Client: The target is a thioredoxin family protein from a Marinimicrobia bacterium.

Target sequence: MVNVLNFKHLEKVTKNNDLIYPVIFYSRNSEKSKQVLDIFKELESENKSIEVLTVDVSEVKDVHRRFNIDSIPAVAIIEKGKIQNVIYGLHDKEFFIQAFEEKEIKPTKKTEKKSKRIVVYTTDGCPWCVRAKEYLKSLALPFKEVNLSKNPGEIDKLVKRTGQMGTPQIDINGKFVIGFNKPEIDRLLGVKK

Starting minibinder: MSPDEEMREFMKTIRPESPEDRKRFVRFMRRILRRIRRAGLRASDQFYVYLMSFNGPFSEEEQREGMELYEEVKELRDRPQ

Predicted complex (target, then binder):
């Protein structure tokens, strides 16, 4: 892993080639940051094509400001000096691997002060329920899960509200998304394309 | 086997995210509900859980079919013997 000294150093490393760089924004006092660093140390040892850059936000002040990174840990995917994607929070190794295949630029800003009340209704053995929860976690959004296989008394209440069968059903501030419909979830959450 | 046992065994053979298996589920569920109706039996609450186990994304037609099955289960749950 290579420590970034300042914004000019990052530009020099990333701008003059076609390599893709994961850049980890971290603090020494963050337990989640330490776990993300450990995951990327492991990824770097397993795949020689990955070169990991690190930014200690307590020592380096100009990089996270330039990229509007306002929460740690964060992993920015940078190609030719440009952010391609930003991932906030702690995730498992497989989540980060899949994120390298993303080409979208999604700087997540937590400056919105409106709390989002999210409830995900699930059943046992529901792959789309897993994907819905993983998507919400990728956005660093807290949510409550109601497992209908374990709480069958909740089914009639849910159907009376939505008129819909099946899982997942996702309640976002009282408005429901039926099934894992990413465009509709993004619309209700205010996620820009 | 009882209708509940048959439905439980059938659910082991499907992938809830598969469009083809959704069609199999709808056909099988209708067949089981017709047998329950003709036998004068009630549908168990577990049939609601099976309906909720069917997952998306859903087309308009799939949502309509699901609601039709929900109403049939409700009718057969609440019927007198």
């Amino acid at each position: 892993m290579v420590n970034v000294l300042n914004f000019k150093h990052l530009e020099k490393v990333t701008k003059n080639n076609d390599l893709i760089y994961p850049v980890i924004f971290y603090s020494r006092n963050s337990e989640k940051s330490k776990q993300v660093l450990d995951i990327f140390k492991e990824l770097e040892s397993e795949n020689k094509s990955i070169e990991v850059l690190t930014v200690d936000v307590s020592e380096v002040k100009d990089v996270h400001r330039r990229f509007n990174i306002d929460s740690i840990p964060a992993v920015a995917i940078i190609e030719k000096g440009k952010i391609q994607n930003v991932i906030y929070g702690l995730h498992d190794k497989e989540f980060f691997i899949q994120a390298f295949e993303e080409k979208e630029i999604k700087p997540t800003k937590k400056t919105e002060k409106k709390s989002k009340r999210i409830v995900v209704y699930t059943t046992d053995g529901c792959p789309w329920c897993v994907r819905a929860k993983e998507y919400l976690k990728s956005l660093a959004l807290p949510f409550k899960e109601v497992n209908l296989s374990k709480n069958p008394g909740e089914i009639d209440k849910l159907v009376k509200r939505t008129g819909q069968m099946g899982t997942p059903q996702i309640d976002i501030n009282g408005k429901f998304v039926i099934g894992f419909n990413k465009p509709e979830i993004d619309r209700l959450l205010g996620v820009k394309k | 086997m009882s209708p509940d046992e048959e439905m439980r065994e059938f659910m082991k053979t499907i992938r809830p995210e598969s469009p083809e298996d959704r069609k199999r589920f709808v056909r099988f569920m209708r067949r089981i509900l017709r047998r329950i109706r003709r036998a004068g039996l009630r549908a168990s609450d577990q049939f609601y859980v099976y309906l909720m186990s069917f997952n998306g994304p859903f087309s308009e037609e799939e949502q309509r079919e699901g609601m039709e099955l929900y109403e049939e289960v409700k009718e057969l749950r609440d019927r007198p013997q």

Consultant: Every structure and binding effect discussed here is computed rather than measured.

Client: What does V49Y/F58W do to the binder?

Consultant: It is predicted to bind worse. In the binder's third helix, Val49 touches target Ser149 and Pro152, and tyrosine trades Pro152 for Ile155. In the following loop, Phe58 lies against target Gly166 and Gly179, while tryptophan meets Met165 instead. Either larger ring may fit less well.

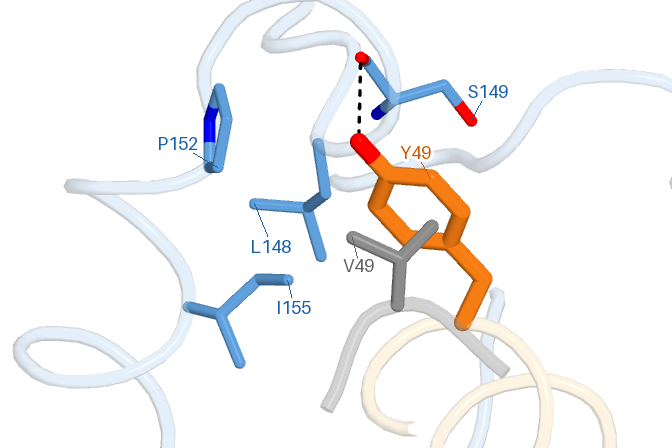
V49Y near target Ser149, Pro152 and Ile155, with the old side chain gray, the new one orange and target residues blue. These views use one predicted model apiece and draw its polar contacts as dashes; the text goes by what most predictions agree on, which may be fewer bonds.

Client: And P57V/F58V, both in that loop?

Consultant: The variant is predicted to be neutral. Binder Pro57 rests on target Trp128 and Phe58 on the two glycines, but neither valine keeps a steady contact. Those contacts therefore seem dispensable.

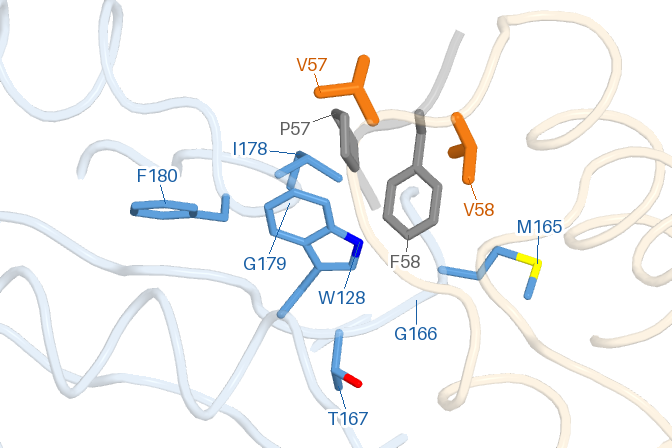
P57V/F58V near target Trp128, Gly166 and Gly179.

Client: How does N55D/R77L fare?

Consultant: The modelled interaction gets weaker. Binder Asn55, in the loop, touches target Cys126 and Trp128, and aspartate keeps only Trp128. In the fourth helix, leucine cannot replace Arg77's salt bridge to target Asp156. Binder Asp45 picks up target Pro152, but the net loss could come from either mutation.

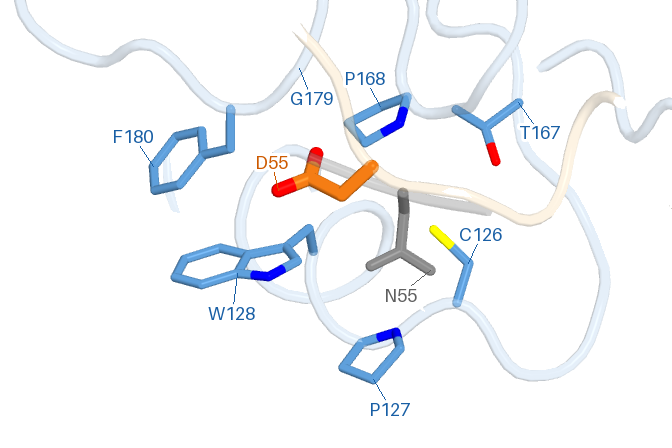
N55D near target Cys126 and Trp128.

Client: What about F54Y/M67L?

Consultant: The predicted effect is negative. Binder position 54 keeps its backbone hydrogen bond to target Thr167. Met67, in the fourth helix, spreads over target Val159, Gly163, Gln164 and Met165, whereas the shorter, branched leucine only grazes Gly163. Lost reach is a plausible cause, though it isn't isolated.

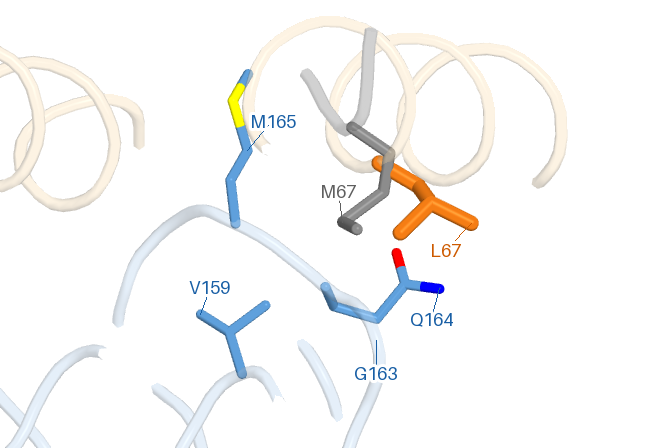
M67L near target Val159, Gly163, Gln164 and Met165.

Client: What happens with G56I, in the loop?

Consultant: Predicted binding is about the same. Binder Gly56 hydrogen-bonds through its backbone to target Trp128 and Thr167. Isoleucine keeps the Thr167 bond, drops the other, and settles against Met165, Gly166, Ile178 and Gly179. The gain and loss may cancel.

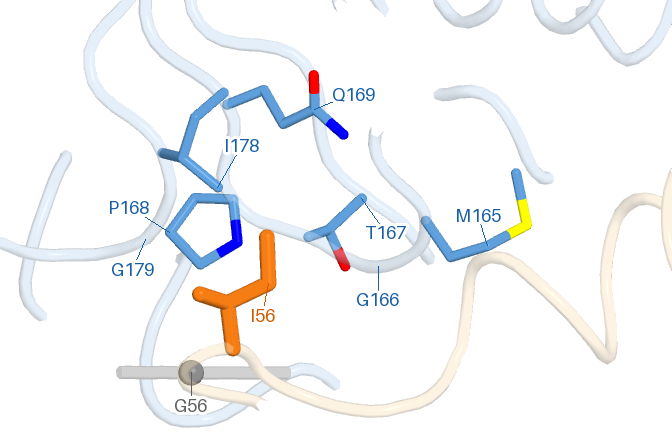
G56I near target Met165, Gly166, Thr167, Ile178 and Gly179.

Client: And M52D, in the third helix?

Consultant: It is predicted to bind far worse. Binder Met52 nestles among target Leu148, Ile155, Met165, Gly166 and Thr167, and its backbone makes hydrogen bonds to Thr167. With aspartate, no reliable bound arrangement emerges. A short, charged side chain probably cannot satisfy this largely hydrophobic pocket.

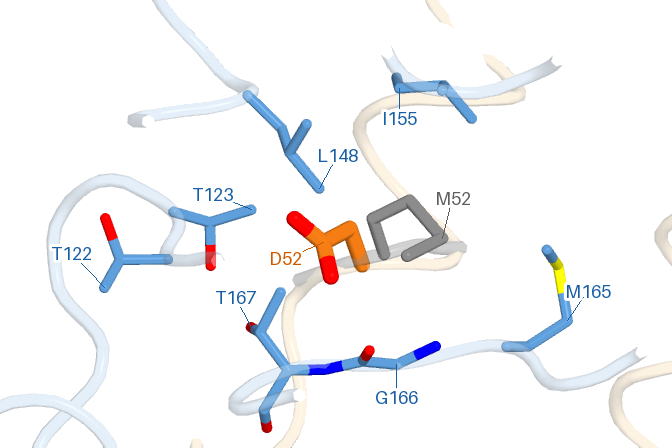
M52D, laid onto the earlier design's pose, near target Leu148, Ile155 and Met165.

Client: What does M52N/G66L give?

Consultant: It comes out behind in the prediction. Binder Asn52 keeps the Thr167 bonds and adds one to the backbone of target Gly166, but loses methionine's packing. In the fourth helix, Leu66 leans on target Met165, which glycine only brushes. Neither addition appears to make up for the emptier pocket.

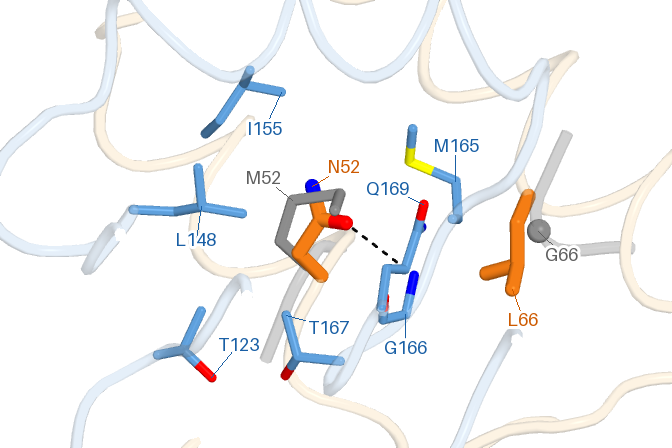
M52N/G66L near target Met165, Gly166 and Thr167.

Client: How about M52T/M67L?

Consultant: This variant is predicted to be deleterious. Binder Thr52 retains the Thr167 bonds but packs only against target Leu148 and Ile155, and Leu67 reaches only Gly163. Both positions lose target Met165, suggesting that length matters, although binder Tyr70 gains packing on target Asp156.

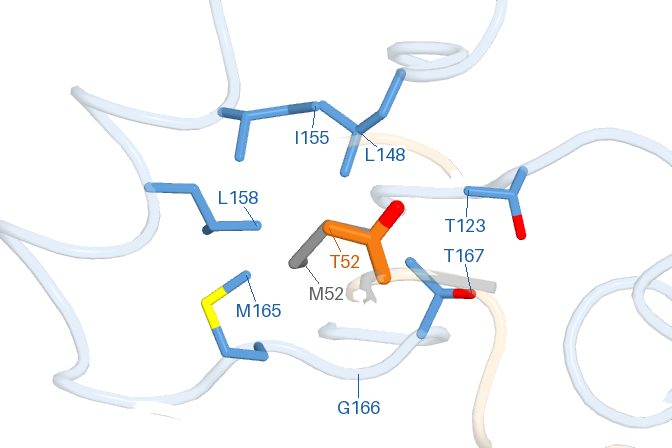
M52T near target Leu148, Ile155, Met165 and Thr167.

Client: What comes of N55L/R77Y?

Consultant: The predicted effect is neutral. Binder Leu55 leaves target Cys126 and Trp128 and skims Met165 and Gly166, while Tyr77 gives up the Asp156 salt bridge. Binder Met52 and Phe54 each lose a bond to target Thr167, and Met52 loses Leu148. New contacts may compensate: binder Asp45 meets target Pro152, and Pro57 meets Ile178 and Gly179. The salt bridge seems not to be essential.

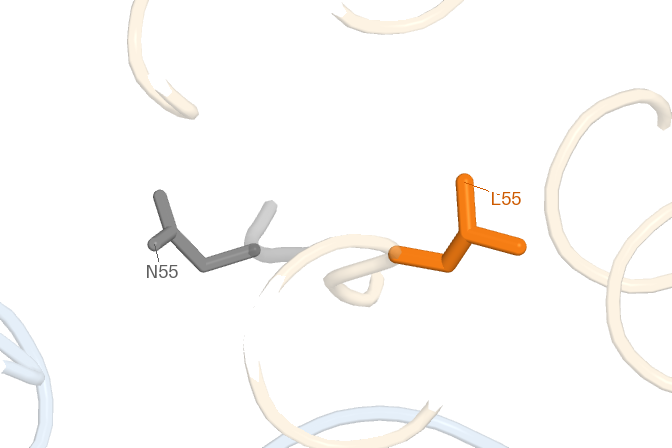
N55L, with the old binder laid onto the new pose and no target residue close enough to draw.

Client: And Y48N/M52K?

Consultant: The modelled interaction gets much weaker, with no trustworthy placement of the binder. The mutations remove Tyr48, which rests on target Ile155 from the third helix, and put a charge at the pocket position. Lysine is long like methionine, but burying its charge is probably costly. Tyr48's share is unclear.

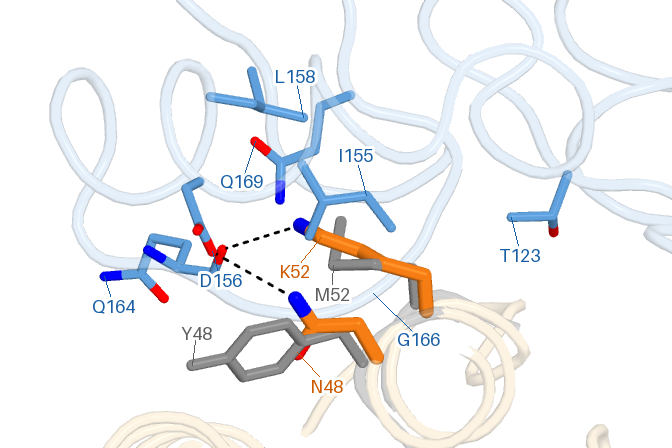
Y48N/M52K near target Ile155, Asp156 and Gly166.

Client: What is the result for L51F/F54W?

Consultant: It is predicted to bind worse. In the binder's third helix, position 51 still touches target Met165, and position 54 still bonds to the Thr167 backbone. The contacts don't explain the drop.

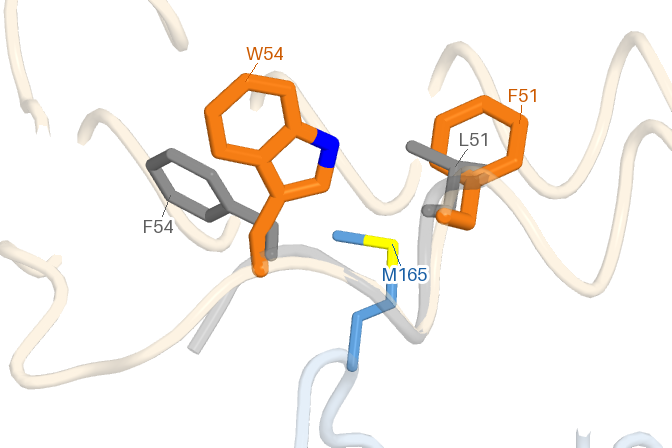
L51F/F54W near target Met165.

Client: What does N55L do alone?

Consultant: It comes out level in the prediction. Binder Leu55 exchanges packing on target Cys126 and Trp128 for a backbone hydrogen bond to Gly166. Binder Ser53, Pro57 and Gln63 gain contacts with target Thr123, Ile178 and Met165, respectively, while Phe54, Phe58 and Met67 each lose one. The interface rearranges with no net benefit.

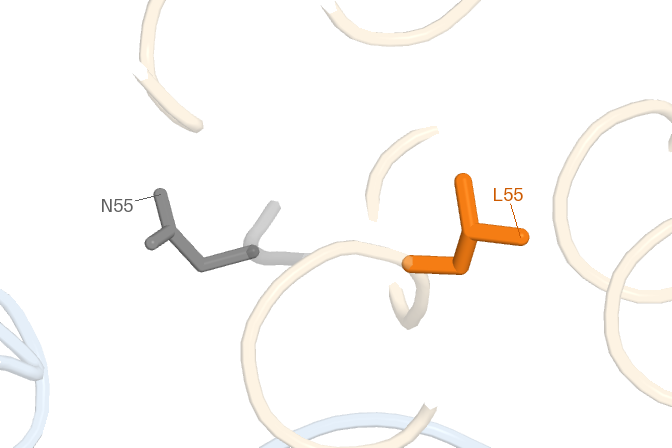
N55L, with the old binder laid onto the new pose and no target residue within drawing range.

Client: How does M52Q/Y70F do?

Consultant: The predicted effect is negative. Binder Gln52 keeps most of methionine's contacts and adds a hydrogen bond to target Gly166, but brings a polar amide into hydrophobic surroundings. In the fourth helix, Phe70 still lies on target Val159 and Met165, without tyrosine's hydrogen bond to Asp156. Either change could be responsible.

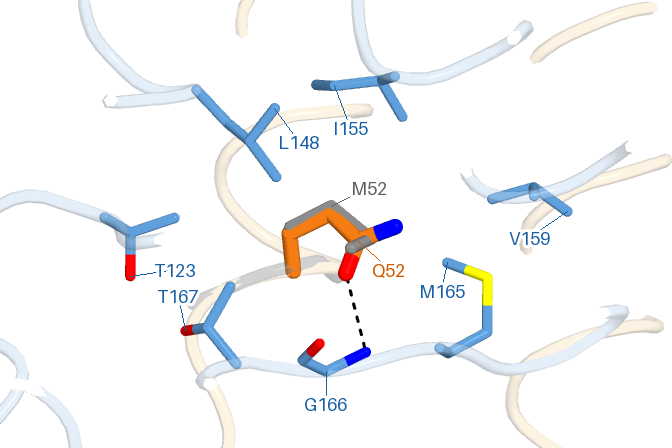
M52Q near target Leu148, Ile155, Met165 and Gly166.

Client: What about D45E/N55M?

Consultant: It is predicted to bind better and replaces the starting design as the running best. In the binder's third helix, the longer Glu45 reaches target Pro152, where Asp45 has no steady contact. Met55 leaves target Cys126 and Trp128 for a backbone bond to Gly166, and binder Ser53 bonds to target Thr123. Leu55 gives much the same rearrangement with no predicted gain, so glutamate, methionine's own side chain or both may make the difference.

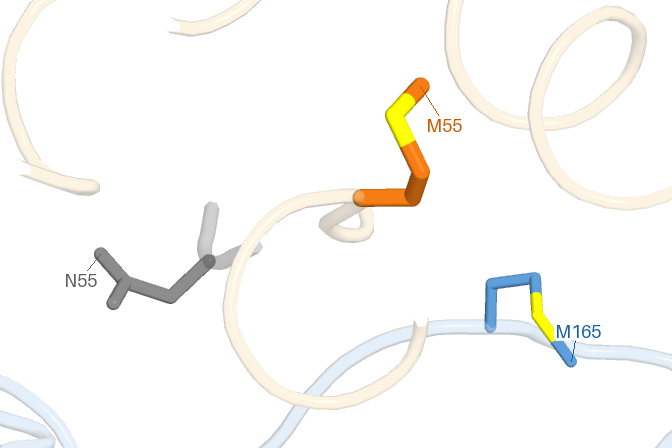
N55M near target Met165, with the old binder laid onto the new pose.

Client: On that design, what does S53G/Y70A do?

Consultant: It is predicted to be neutral, so the running best stays. Binder Gly53 loses serine's hydrogen bond to target Thr123, and Ala70 keeps Met165 but loses Val159 and Asp156. Neighbours may fill in, as binder Tyr48 bonds to Asp156 and Met52 reaches Val159. Binder Lys74 also no longer sits near the like charge of target Lys160.

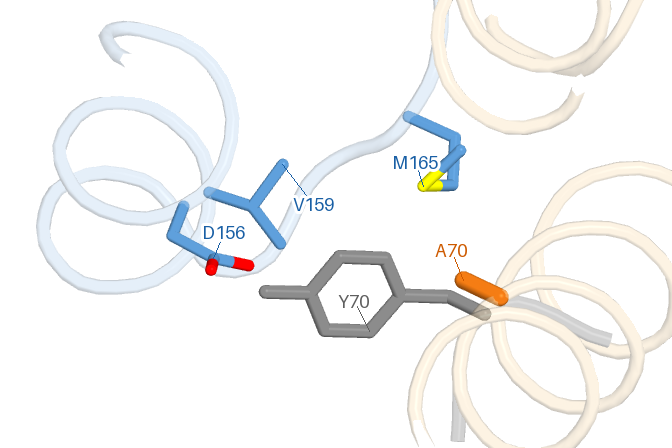
Y70A near target Asp156, Val159 and Met165.

Client: And L51F by itself?

Consultant: It comes out far behind the running best in the prediction. Binder Leu51 only grazes target Met165. With phenylalanine, the binder shifts and position 51 forms a backbone bond to target Gly166. Binder Met55 loses its own bond there, Ser53 loses target Thr123, and Pro57 loses Ile178. The ring may be too bulky for the existing arrangement.

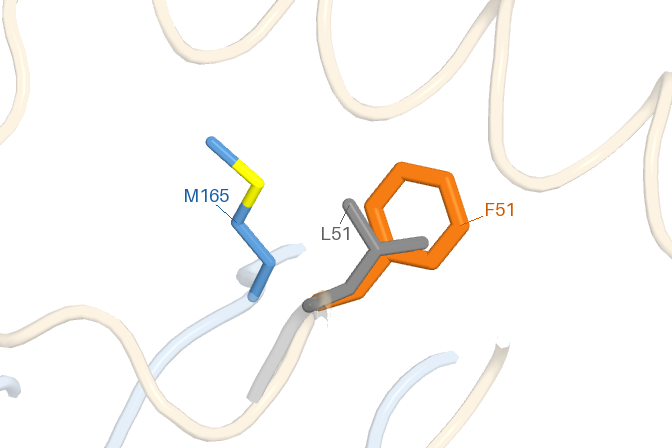
L51F near target Met165.

Client: What does S53L do?

Consultant: The modelled interaction gets stronger, making this the running best. At this third-helix position, serine's hydrogen bond to target Thr123 gives way to leucine packing on Cys126. Binder Glu17 and Phe58 also gain contact with target Trp128. Covering this nonpolar patch appears to be worth more than the hydrogen bond.

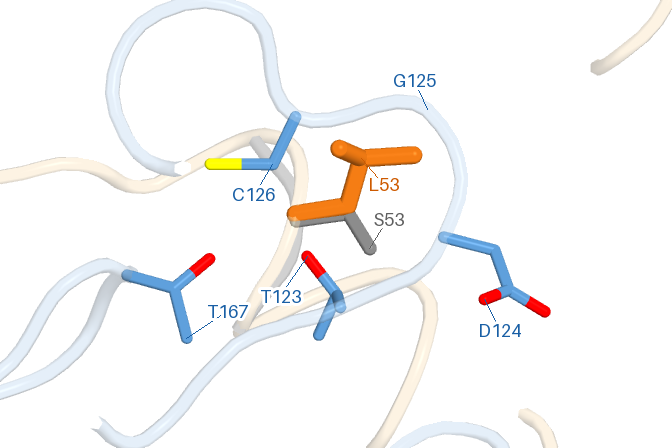
S53L near target Thr123 and Cys126.

Client: Which design is best overall?

Consultant: The one carrying D45E/S53L/N55M, which is predicted to bind far better than the start and has a confidently modelled interface.

Final sequence: MSPDEEMREFMKTIRPESPEDRKRFVRFMRRILRRIRRAGLRASEQFYVYLMLFMGPFSEEEQREGMELYEEVKELRDRPQ

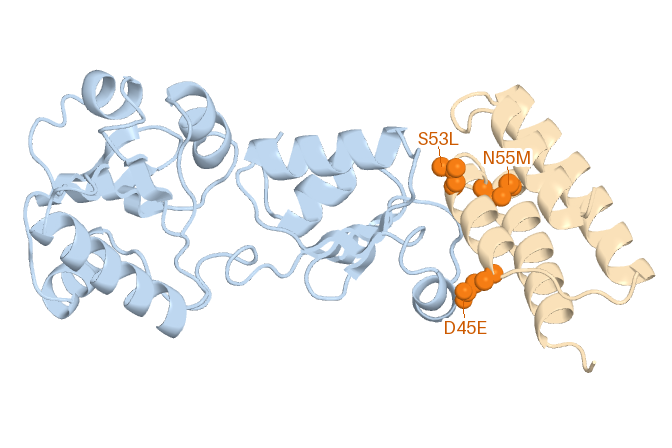
The final complex, with the target pale blue, the binder pale orange and side chains that differ from the start as orange spheres.

Client: So what does this target want from a binder?

Consultant: The predictions favor a long, nonpolar anchor, Met52, among target Leu148, Ile155 and Met165, with its backbone bonded to Thr167. Around it, they favor Leu53 against target Cys126, and Glu45 at target Pro152 paired with Met55, whose backbone bonds to Gly166. Binder Tyr48 and Val49 on target Ile155, and the flexible Met67 over Val159 and Met165, look worth keeping, though none is changed alone.

Binder positions 56 to 58 tolerate some aliphatic replacements, and Tyr70 and Arg77 can be replaced in certain combinations. The clearest things to avoid are charge at position 52 and phenylalanine at 51. Every variant with a polar residue at 52, a larger ring at 54 or leucine at 67 is also predicted to bind worse, though each carries a second mutation.